# Substitutions in a minibinder against a putative zinc protease domain

The target is a putative ATP-dependent zinc protease domain-containing protein from Gammaproteobacteria.

Target sequence: MSRFTKISFAAVTLVFCAGLSADTSDLRILGWVENAYLAGPDWHVKAKLDTGAETSSLDARIIKKFRKSGKRWVRFAVIDRDSGAETIMVRERVRTVGVVQHDGTRQVRPVVELQICVAGQWLQTEVSLIDRSEFNYALLLGRSALASFALVDPGSTFLGATDCAAPEKG

Starting binder sequence: QDGLSEEEFQAFEKRLKKELFAIFDEAEANFPKSERKAFMKKRVRELNDENDFDFVLLVIGPDGSGSFTDDDDFDDDQ

Folding the sequences together gives this model.
Amino acid sequence: MSRFTKISFAAVTLVFCAGLSADTSDLRILGWVENAYLAGPDWHVKAKLDTGAETSSLDARIIKKFRKSGKRWVRFAVIDRDSGAETIMVRERVRTVGVVQHDGTRQVRPVVELQICVAGQWLQTEVSLIDRSEFNYALLLGRSALASFALVDPGSTFLGATDCAAPEKG
Amino acid sequence: QDGLSEEEFQAFEKRLKKELFAIFDEAEANFPKSERKAFMKKRVRELNDENDFDFVLLVIGPDGSGSFTDDDDFDDDQ
């Protein structure tokens, strides 16, 4: 009388995530305000990490919108709020935002792509350009910049390191 | 490469801005708040299509946060 012990292979299905982002292993916990390094001006600004905003925005003065070589461009100034220094930038406009506010205010904002470093992580993200001189923070990072990058701690600021290696030259 | 003179380009974008703001004004004049976003989204899409342009609608609420994007397909009637 021979007995064989049956060993059933159970497939181990790791269901760890409650239907949330399975690709969030690289997320950073950051404060609702962080230092951000802007490629182009090559200086830091204070950035609000704002999960209530879809698109990022940057305090800029629009100098001229123009067309060149079949593309739409914008020339703009970025101002360092600490020193008053200005850097003139030219970028291709990737889209145009039409804004309507609850108070009836209407705006049109050019959108450009910028390289921004936060907490040692370089982002290439779309940023709308608007006069934010009356706001506390020159840069607002919205959900499009934060998704797959950051979880925002509303009780903390400046959790991220400010060291950023220069972007590799293309 | 330049299909338009600089003056023609400036006039084109000024006209589109004026038409965009007219859409916003029409939404406020003729629709309750709950219907305005859907109206504006449709009309902005039509304006883009007619002019080969790239407007994206942003509606900013009373708390200063932006609440919607161009891929807002959320169904509120569930």

Every structure and outcome here comes from computational prediction, not from measurement.

1. Before a binder with leucine in place of Lys17 and glutamate in place of Asp25 is ordered, is binding likely to suffer? Yes, it is predicted to suffer badly. In the first helix of the starting parent, Lys17 rests against target Val108 and Asp25 forms a salt bridge with target Arg106. The mutant cannot be placed reliably on the target, so neither substitution can be singled out.

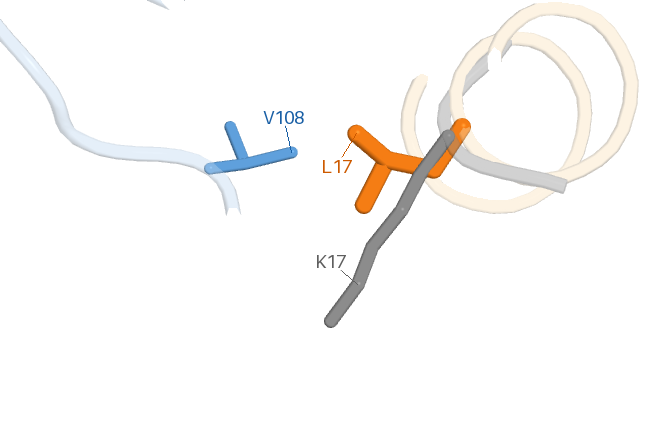
Leucine in place of Lys17 beside target Val108, with the old side chain gray, the new one orange and the target blue. Only one of the repeated predictions is pictured each time, with dashes for its possible hydrogen bonds; the discussion ignores those that don't recur across predictions.

2. With glutamine in place of Phe53, phenylalanine in place of Val59 and serine in place of Gly61, would the binder lose grip? Yes, its modelled grip loosens greatly. Loop residue Phe53 lies against target Arg72 and Thr96, whereas glutamine only hydrogen-bonds to Arg72. On the binder's strand, position 59 still meets target Val100 and position 61 still grazes target His102. Binder Phe9, Phe24 and Met40 each lose a contact, so poorer packing may be responsible.

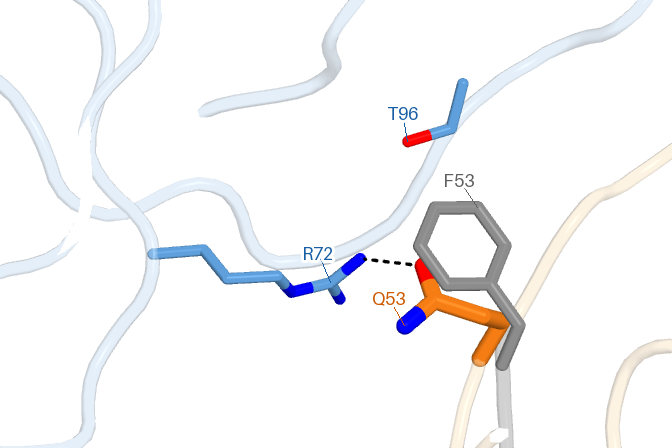
Glutamine in place of Phe53, with target Arg72 and Thr96.

3. Would you expect leucine in place of Gln1, glutamine in place of Asp2 and tyrosine in place of Asp54 to help engagement? No, they are expected to hinder it severely, leaving no dependable pose. The parent's first two residues hardly touch the target, but its loop residue Asp54 pairs with target Arg72, rests on Arg95 and hydrogen-bonds to Thr96. A bulky ring may fit that polar site poorly.

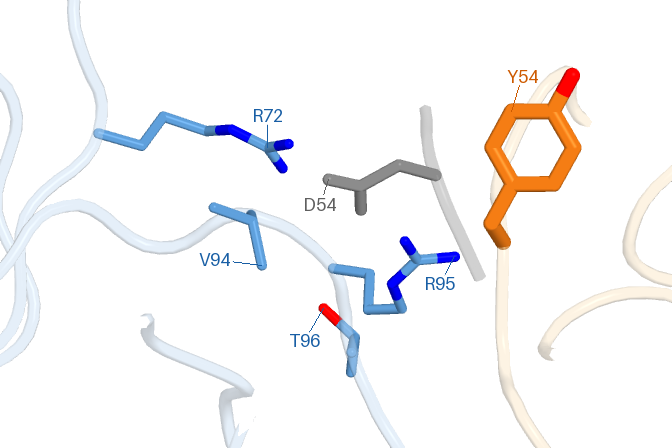
Tyrosine in place of Asp54, with target Arg72, Val94, Arg95 and Thr96.

4. Rank tyrosine in place of Phe9 plus methionine in place of Leu58 against the parent: which binds more strongly? The mutant is predicted to, and becomes the parent. In the first helix, Tyr9 keeps the ring's contacts with target Phe66 and Arg67 and now hydrogen-bonds to Arg72. On the strand, Met58 retains leucine's packing against target Val97 and Val99 and its backbone bonds to Gly98 and Val100. The added hydroxyl may help, but the pose also shifts and neither substitution is tested alone.

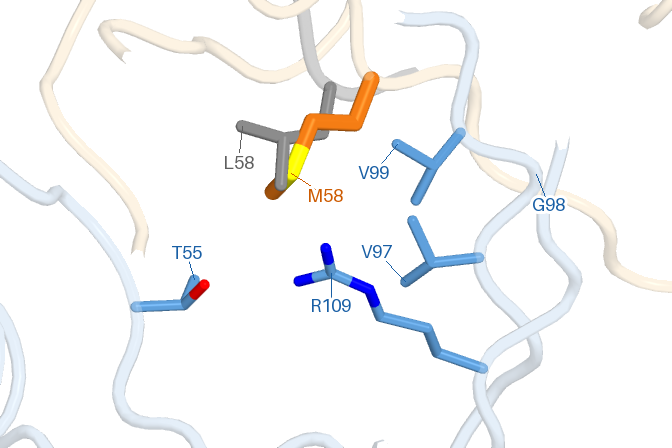
Methionine in place of Leu58, with target Val97, Gly98 and Val99.

5. Do leucine in place of Asp54, tryptophan in place of Val59 and glutamate in place of Gln78 help or hurt? They hurt predicted binding greatly, and no credible complex emerges. Leucine's side chain cannot reproduce aspartate's polar contacts with target Arg72 and Thr96, and tryptophan may crowd target Val100. The binder's terminal Gln78 only brushes target Phe135, making it a less likely cause.

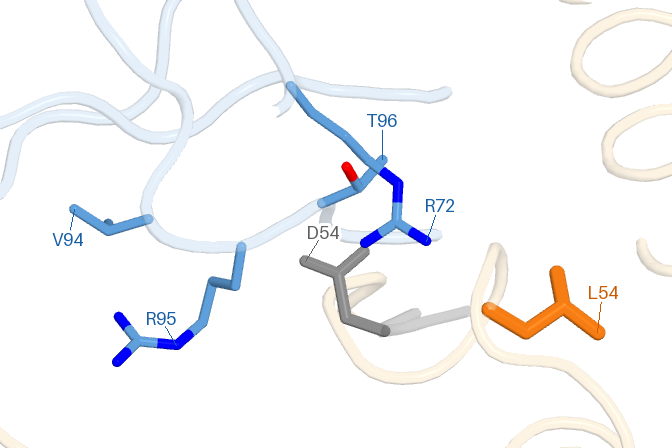
Leucine in place of Asp54, overlaid on the parent's pose, with target Arg72, Arg95 and Thr96.

6. Before ordering glycine in place of Asp52 and leucine in place of Met58, should we expect weaker binding? Yes, computed binding falls sharply, with no settled pose. The parent's contacts do not explain this: loop residue Asp52 bonds to target Arg72 through its backbone, which glycine also has, and leucine already packs against target Val97 and Val99 in the starting design.

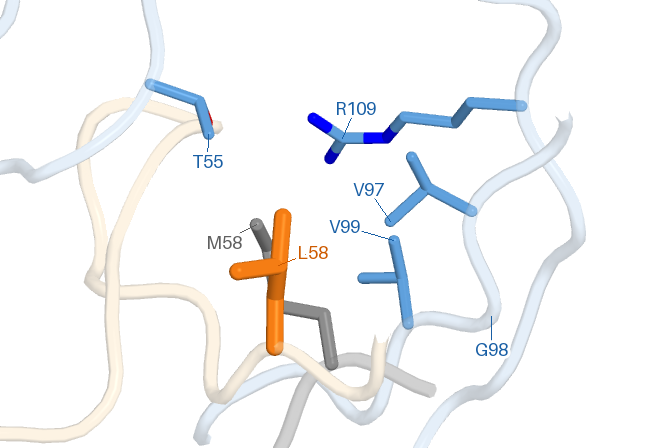
Leucine in place of Met58, with target Val97, Gly98 and Val99.

7. Would a mutant with tryptophan in place of Asp52, serine in place of Asp76 and tyrosine in place of Asp77 lose grip? Yes, its predicted grip is far looser and its placement uncertain. In the parent's tail, Asp76 forms a salt bridge with target Lys48, while Asp77 has no lasting partner. Losing that charge pair could matter, as could a large ring near target Arg72.

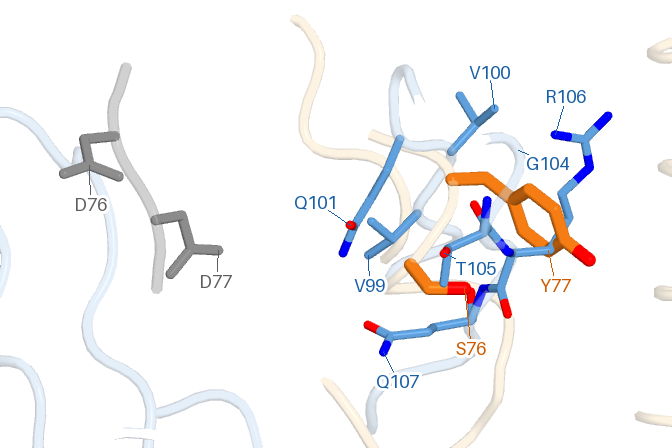
Tyrosine in place of Asp77 and serine in place of Asp76, overlaid on the parent's pose, with target Val99 to Gln101 and Gly104 to Gln107.

8. Should valine in place of Gln10, glutamate in place of Phe21 and valine in place of Asp77 help engagement? No, modelled engagement is much poorer, without a trustworthy pose. In the parent's first helix, Gln10 hydrogen-bonds to the backbone of target Lys65, and Phe21 covers target Arg106, Gln107 and Val108. Valine's side chain cannot make that bond, and glutamate probably replaces a broad nonpolar ring poorly.

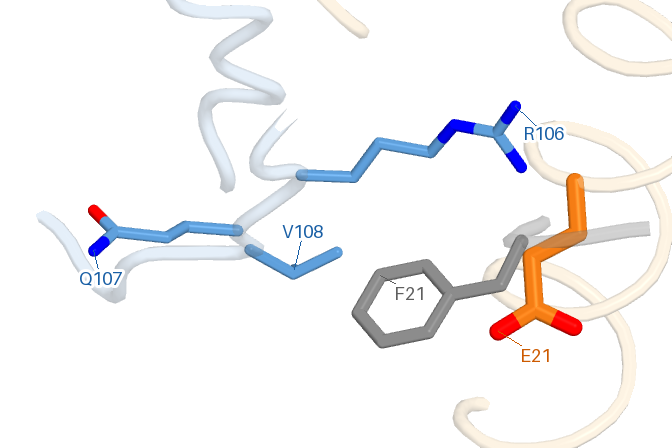
Glutamate in place of Phe21, with target Arg106, Gln107 and Val108.

9. Which binds more strongly, the parent or a mutant with glutamine in place of Phe21 and tyrosine in place of Leu57? The parent, by a wide predicted margin; the mutant finds no convincing position. Glutamine is uncharged, so the problem shared with glutamate may be loss of the ring. However, strand residue Leu57, which only skims target Gly98 and Val100, could matter to the binder's own fold.

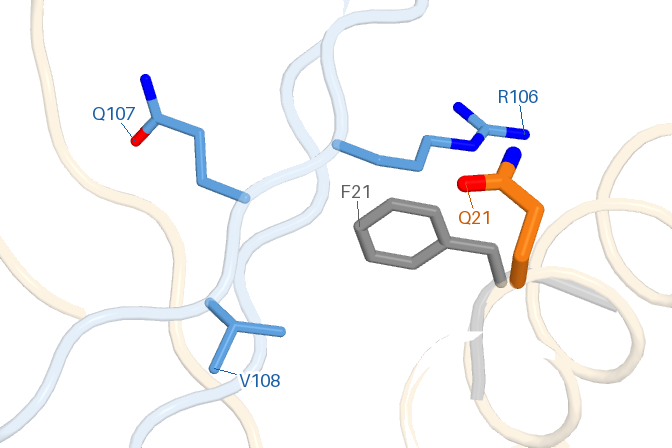
Glutamine in place of Phe21, overlaid on the parent's pose, with target Arg106, Gln107 and Val108.

10. Do asparagine in place of Leu57 and leucine in place of Gln78 help or hurt? They hurt computed binding heavily, leaving the pose unresolved. Neither original residue makes much contact with the target, so the interface offers no clear explanation. Perhaps Leu57 supports the binder's strand through nonpolar packing that asparagine cannot supply.

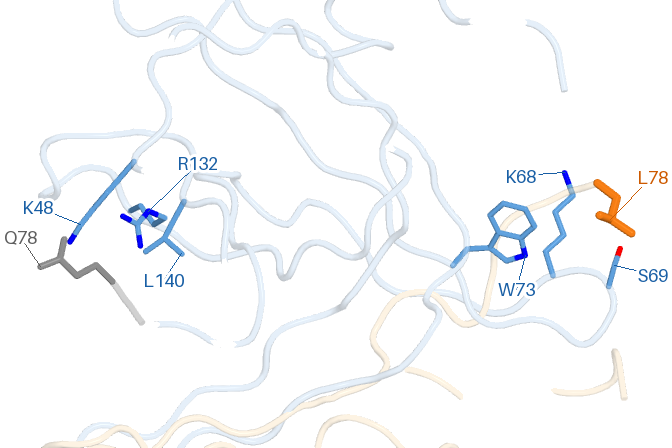
Leucine in place of Gln78, overlaid on the parent's pose, with target residues including Lys48, Trp73 and Arg132.

11. Before glutamate in place of Lys17, glycine in place of Asp52 and asparagine in place of Asp54 go on the order sheet, do they hurt binding? No, they are predicted to help, and this mutant becomes the parent. Glu17 keeps the contact with target Val108 and gains a salt bridge to Lys65. Asn54 gives up the salt bridge to target Arg72 but bonds to the backbones of Val94 and Thr96, while Gly52 preserves its backbone bond to Arg72. As the pose shifts, binder Phe21 reaches target Gly98, Val99 and Val100, and binder Tyr9 loses its hydrogen bond. The credit cannot be divided among the three substitutions.

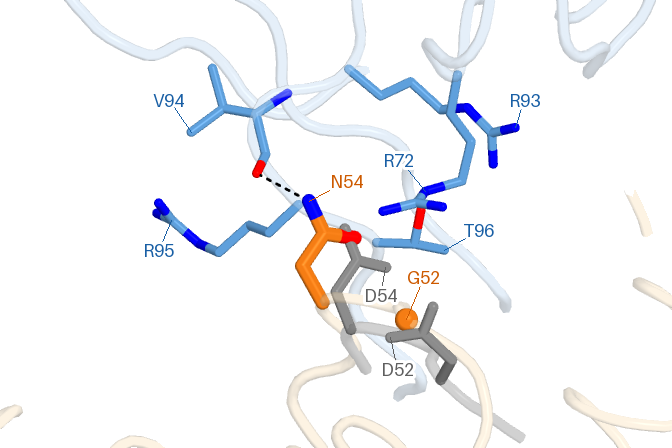
Asparagine in place of Asp54 and glycine in place of Asp52, with target Arg72 and Arg93 to Thr96.

12. With arginine in place of Met58 and tyrosine in place of Ile60, would the binder lose grip? Yes, its modelled grip loosens. Both strand positions keep their backbone bonds, and Tyr60 still lies against target Val99 and Gln101. Arg58, however, loses methionine's packing on Val99, plausibly because a charged side chain suits that nonpolar surface less well. Binder Phe21 also slips off target Gly98 to Val100.

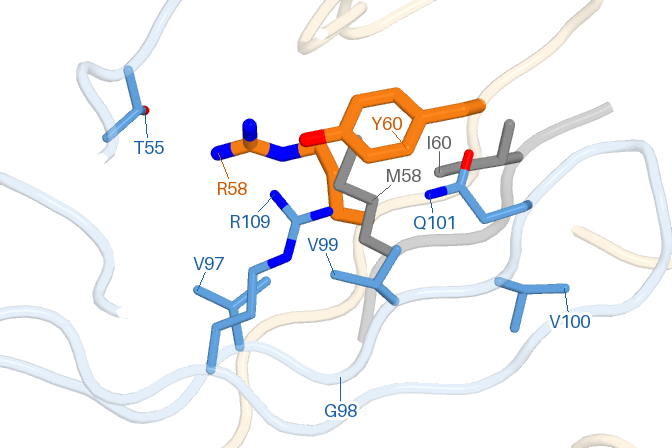
Tyrosine in place of Ile60 and arginine in place of Met58, with target Val97 to Gln101.

13. Would you expect methionine in place of Phe21, glutamate in place of Asp25 and glutamate in place of Leu57 to help engagement? No, predicted engagement drops steeply, and no reliable pose remains. Methionine may not cover target Gly98 to Val100, Arg106 and Val108 as the ring does. A longer acid at 25 could misalign the bridge to target Arg106, and charge at 57 could unsettle the binder's strand.

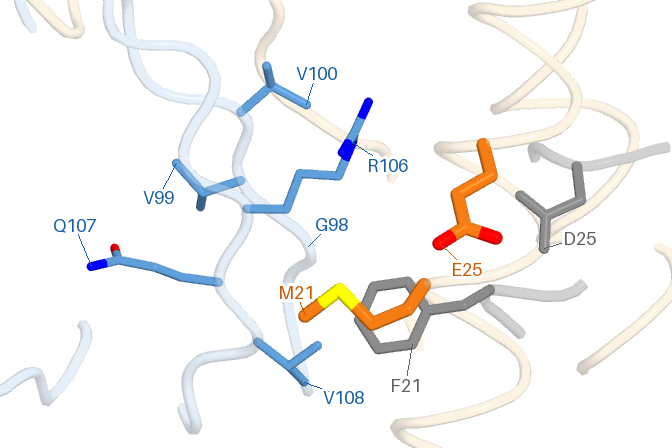
Methionine in place of Phe21 and glutamate in place of Asp25, with target Gly98 to Val100 and Arg106 to Val108.

14. Rank glutamine in place of Glu6 plus tyrosine in place of Glu17 against the parent: which binds more strongly? The parent is computed to be stronger. Its two helix glutamates form salt bridges with target Lys64 and Lys65. Gln6 instead bonds to the backbone of target Arg67, while Tyr17 hydrogen-bonds to Lys65 and rests against it and Val108. These neutral contacts, in a shifted pose, apparently do not make up for the charge pairs.

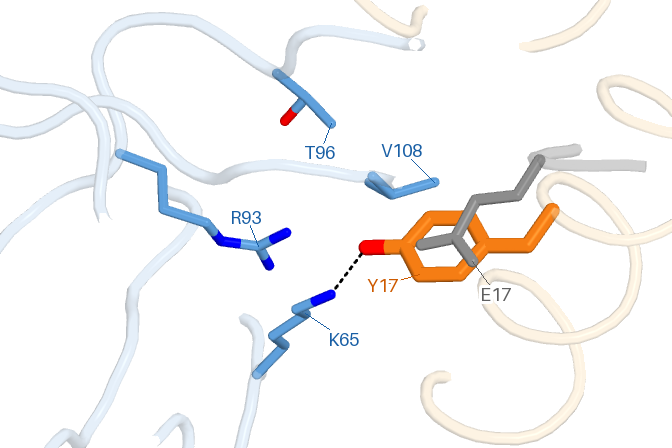
Tyrosine in place of Glu17, with target Lys65, Arg93, Thr96 and Val108.

15. Do lysine in place of Arg43, aspartate in place of Gly52 and leucine in place of Met58 help or hurt? Neither: predicted binding is about the same, and the parent stays. Position 43, in the second helix, has no steady partner on the target. Asp52 keeps the backbone bond to target Arg72, and Leu58 keeps methionine's backbone bonds and packing on target Val99, which probably explains the tolerance.

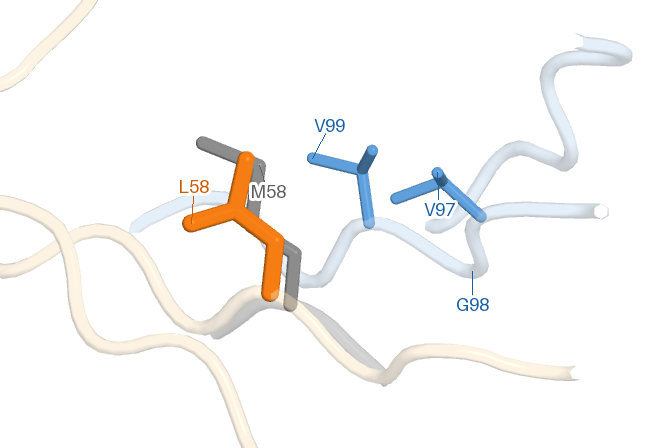
Leucine in place of Met58, with target Val97, Gly98 and Val99.

16. Before ordering leucine in place of Ile60 and aspartate in place of Thr69, should we expect binding to suffer? Yes, it is predicted to weaken. Leu60 keeps isoleucine's contacts with target Val99 to His102, and loop position 69 has no steady contact either way, so local contacts give no explanation. The pose shifts, though, and binder Phe21 again leaves target Gly98 to Val100, which may contribute.

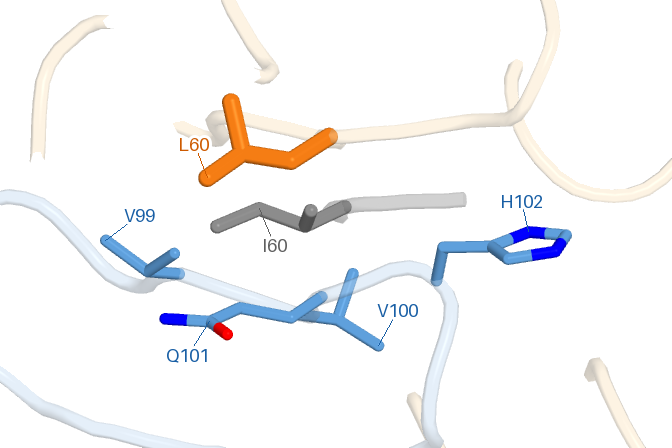
Leucine in place of Ile60, with target Val99, Val100, Gln101 and His102.

The best design is mutant 11, predicted to bind far better than the start. It carries Tyr9 and Met58 from mutant 4, along with Glu17, Gly52 and Asn54.

Final binder sequence: QDGLSEEEYQAFEKRLEKELFAIFDEAEANFPKSERKAFMKKRVRELNDENGFNFVLMVIGPDGSGSFTDDDDFDDDQ

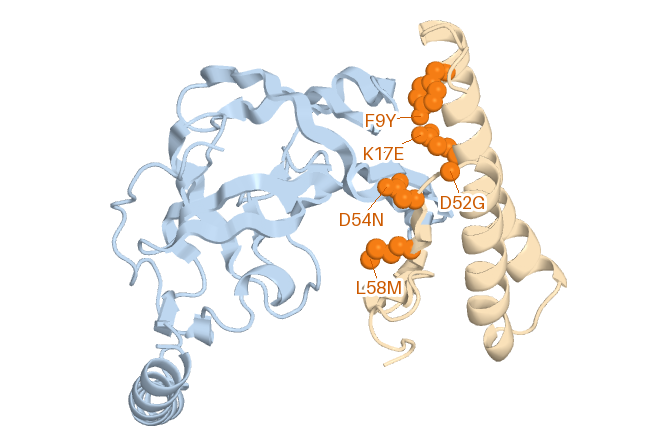
The final complex, with the target pale blue, the binder pale orange and side chains that differ from the start as orange spheres.

The predictions favor a binder strand whose positions 56, 58 and 60 pair backbone to backbone with target Thr96 to His102. Nonpolar side chains suit the valines there: methionine or leucine at 58, and isoleucine at 60. In the preceding loop, they favor Phe53 against target Arg72 and a small polar residue, asparagine or aspartate, at 54.

On the first helix, they favor an aromatic ring at 9 against target Phe66 and Arg67, and Phe21 spread over target Gly98 to Val100, Arg106 and Val108. Acids at binder positions 6, 13, 17 and 25 complement target Lys64, Arg93, Lys65 and Arg106, respectively.

They disfavor replacing Phe21 or Leu57, lengthening Asp25, neutralizing Glu6 and Glu17, and placing leucine or tyrosine at 54, a large ring at 59 or arginine at 58. Because every mutant combines substitutions, each of these preferences remains an inference.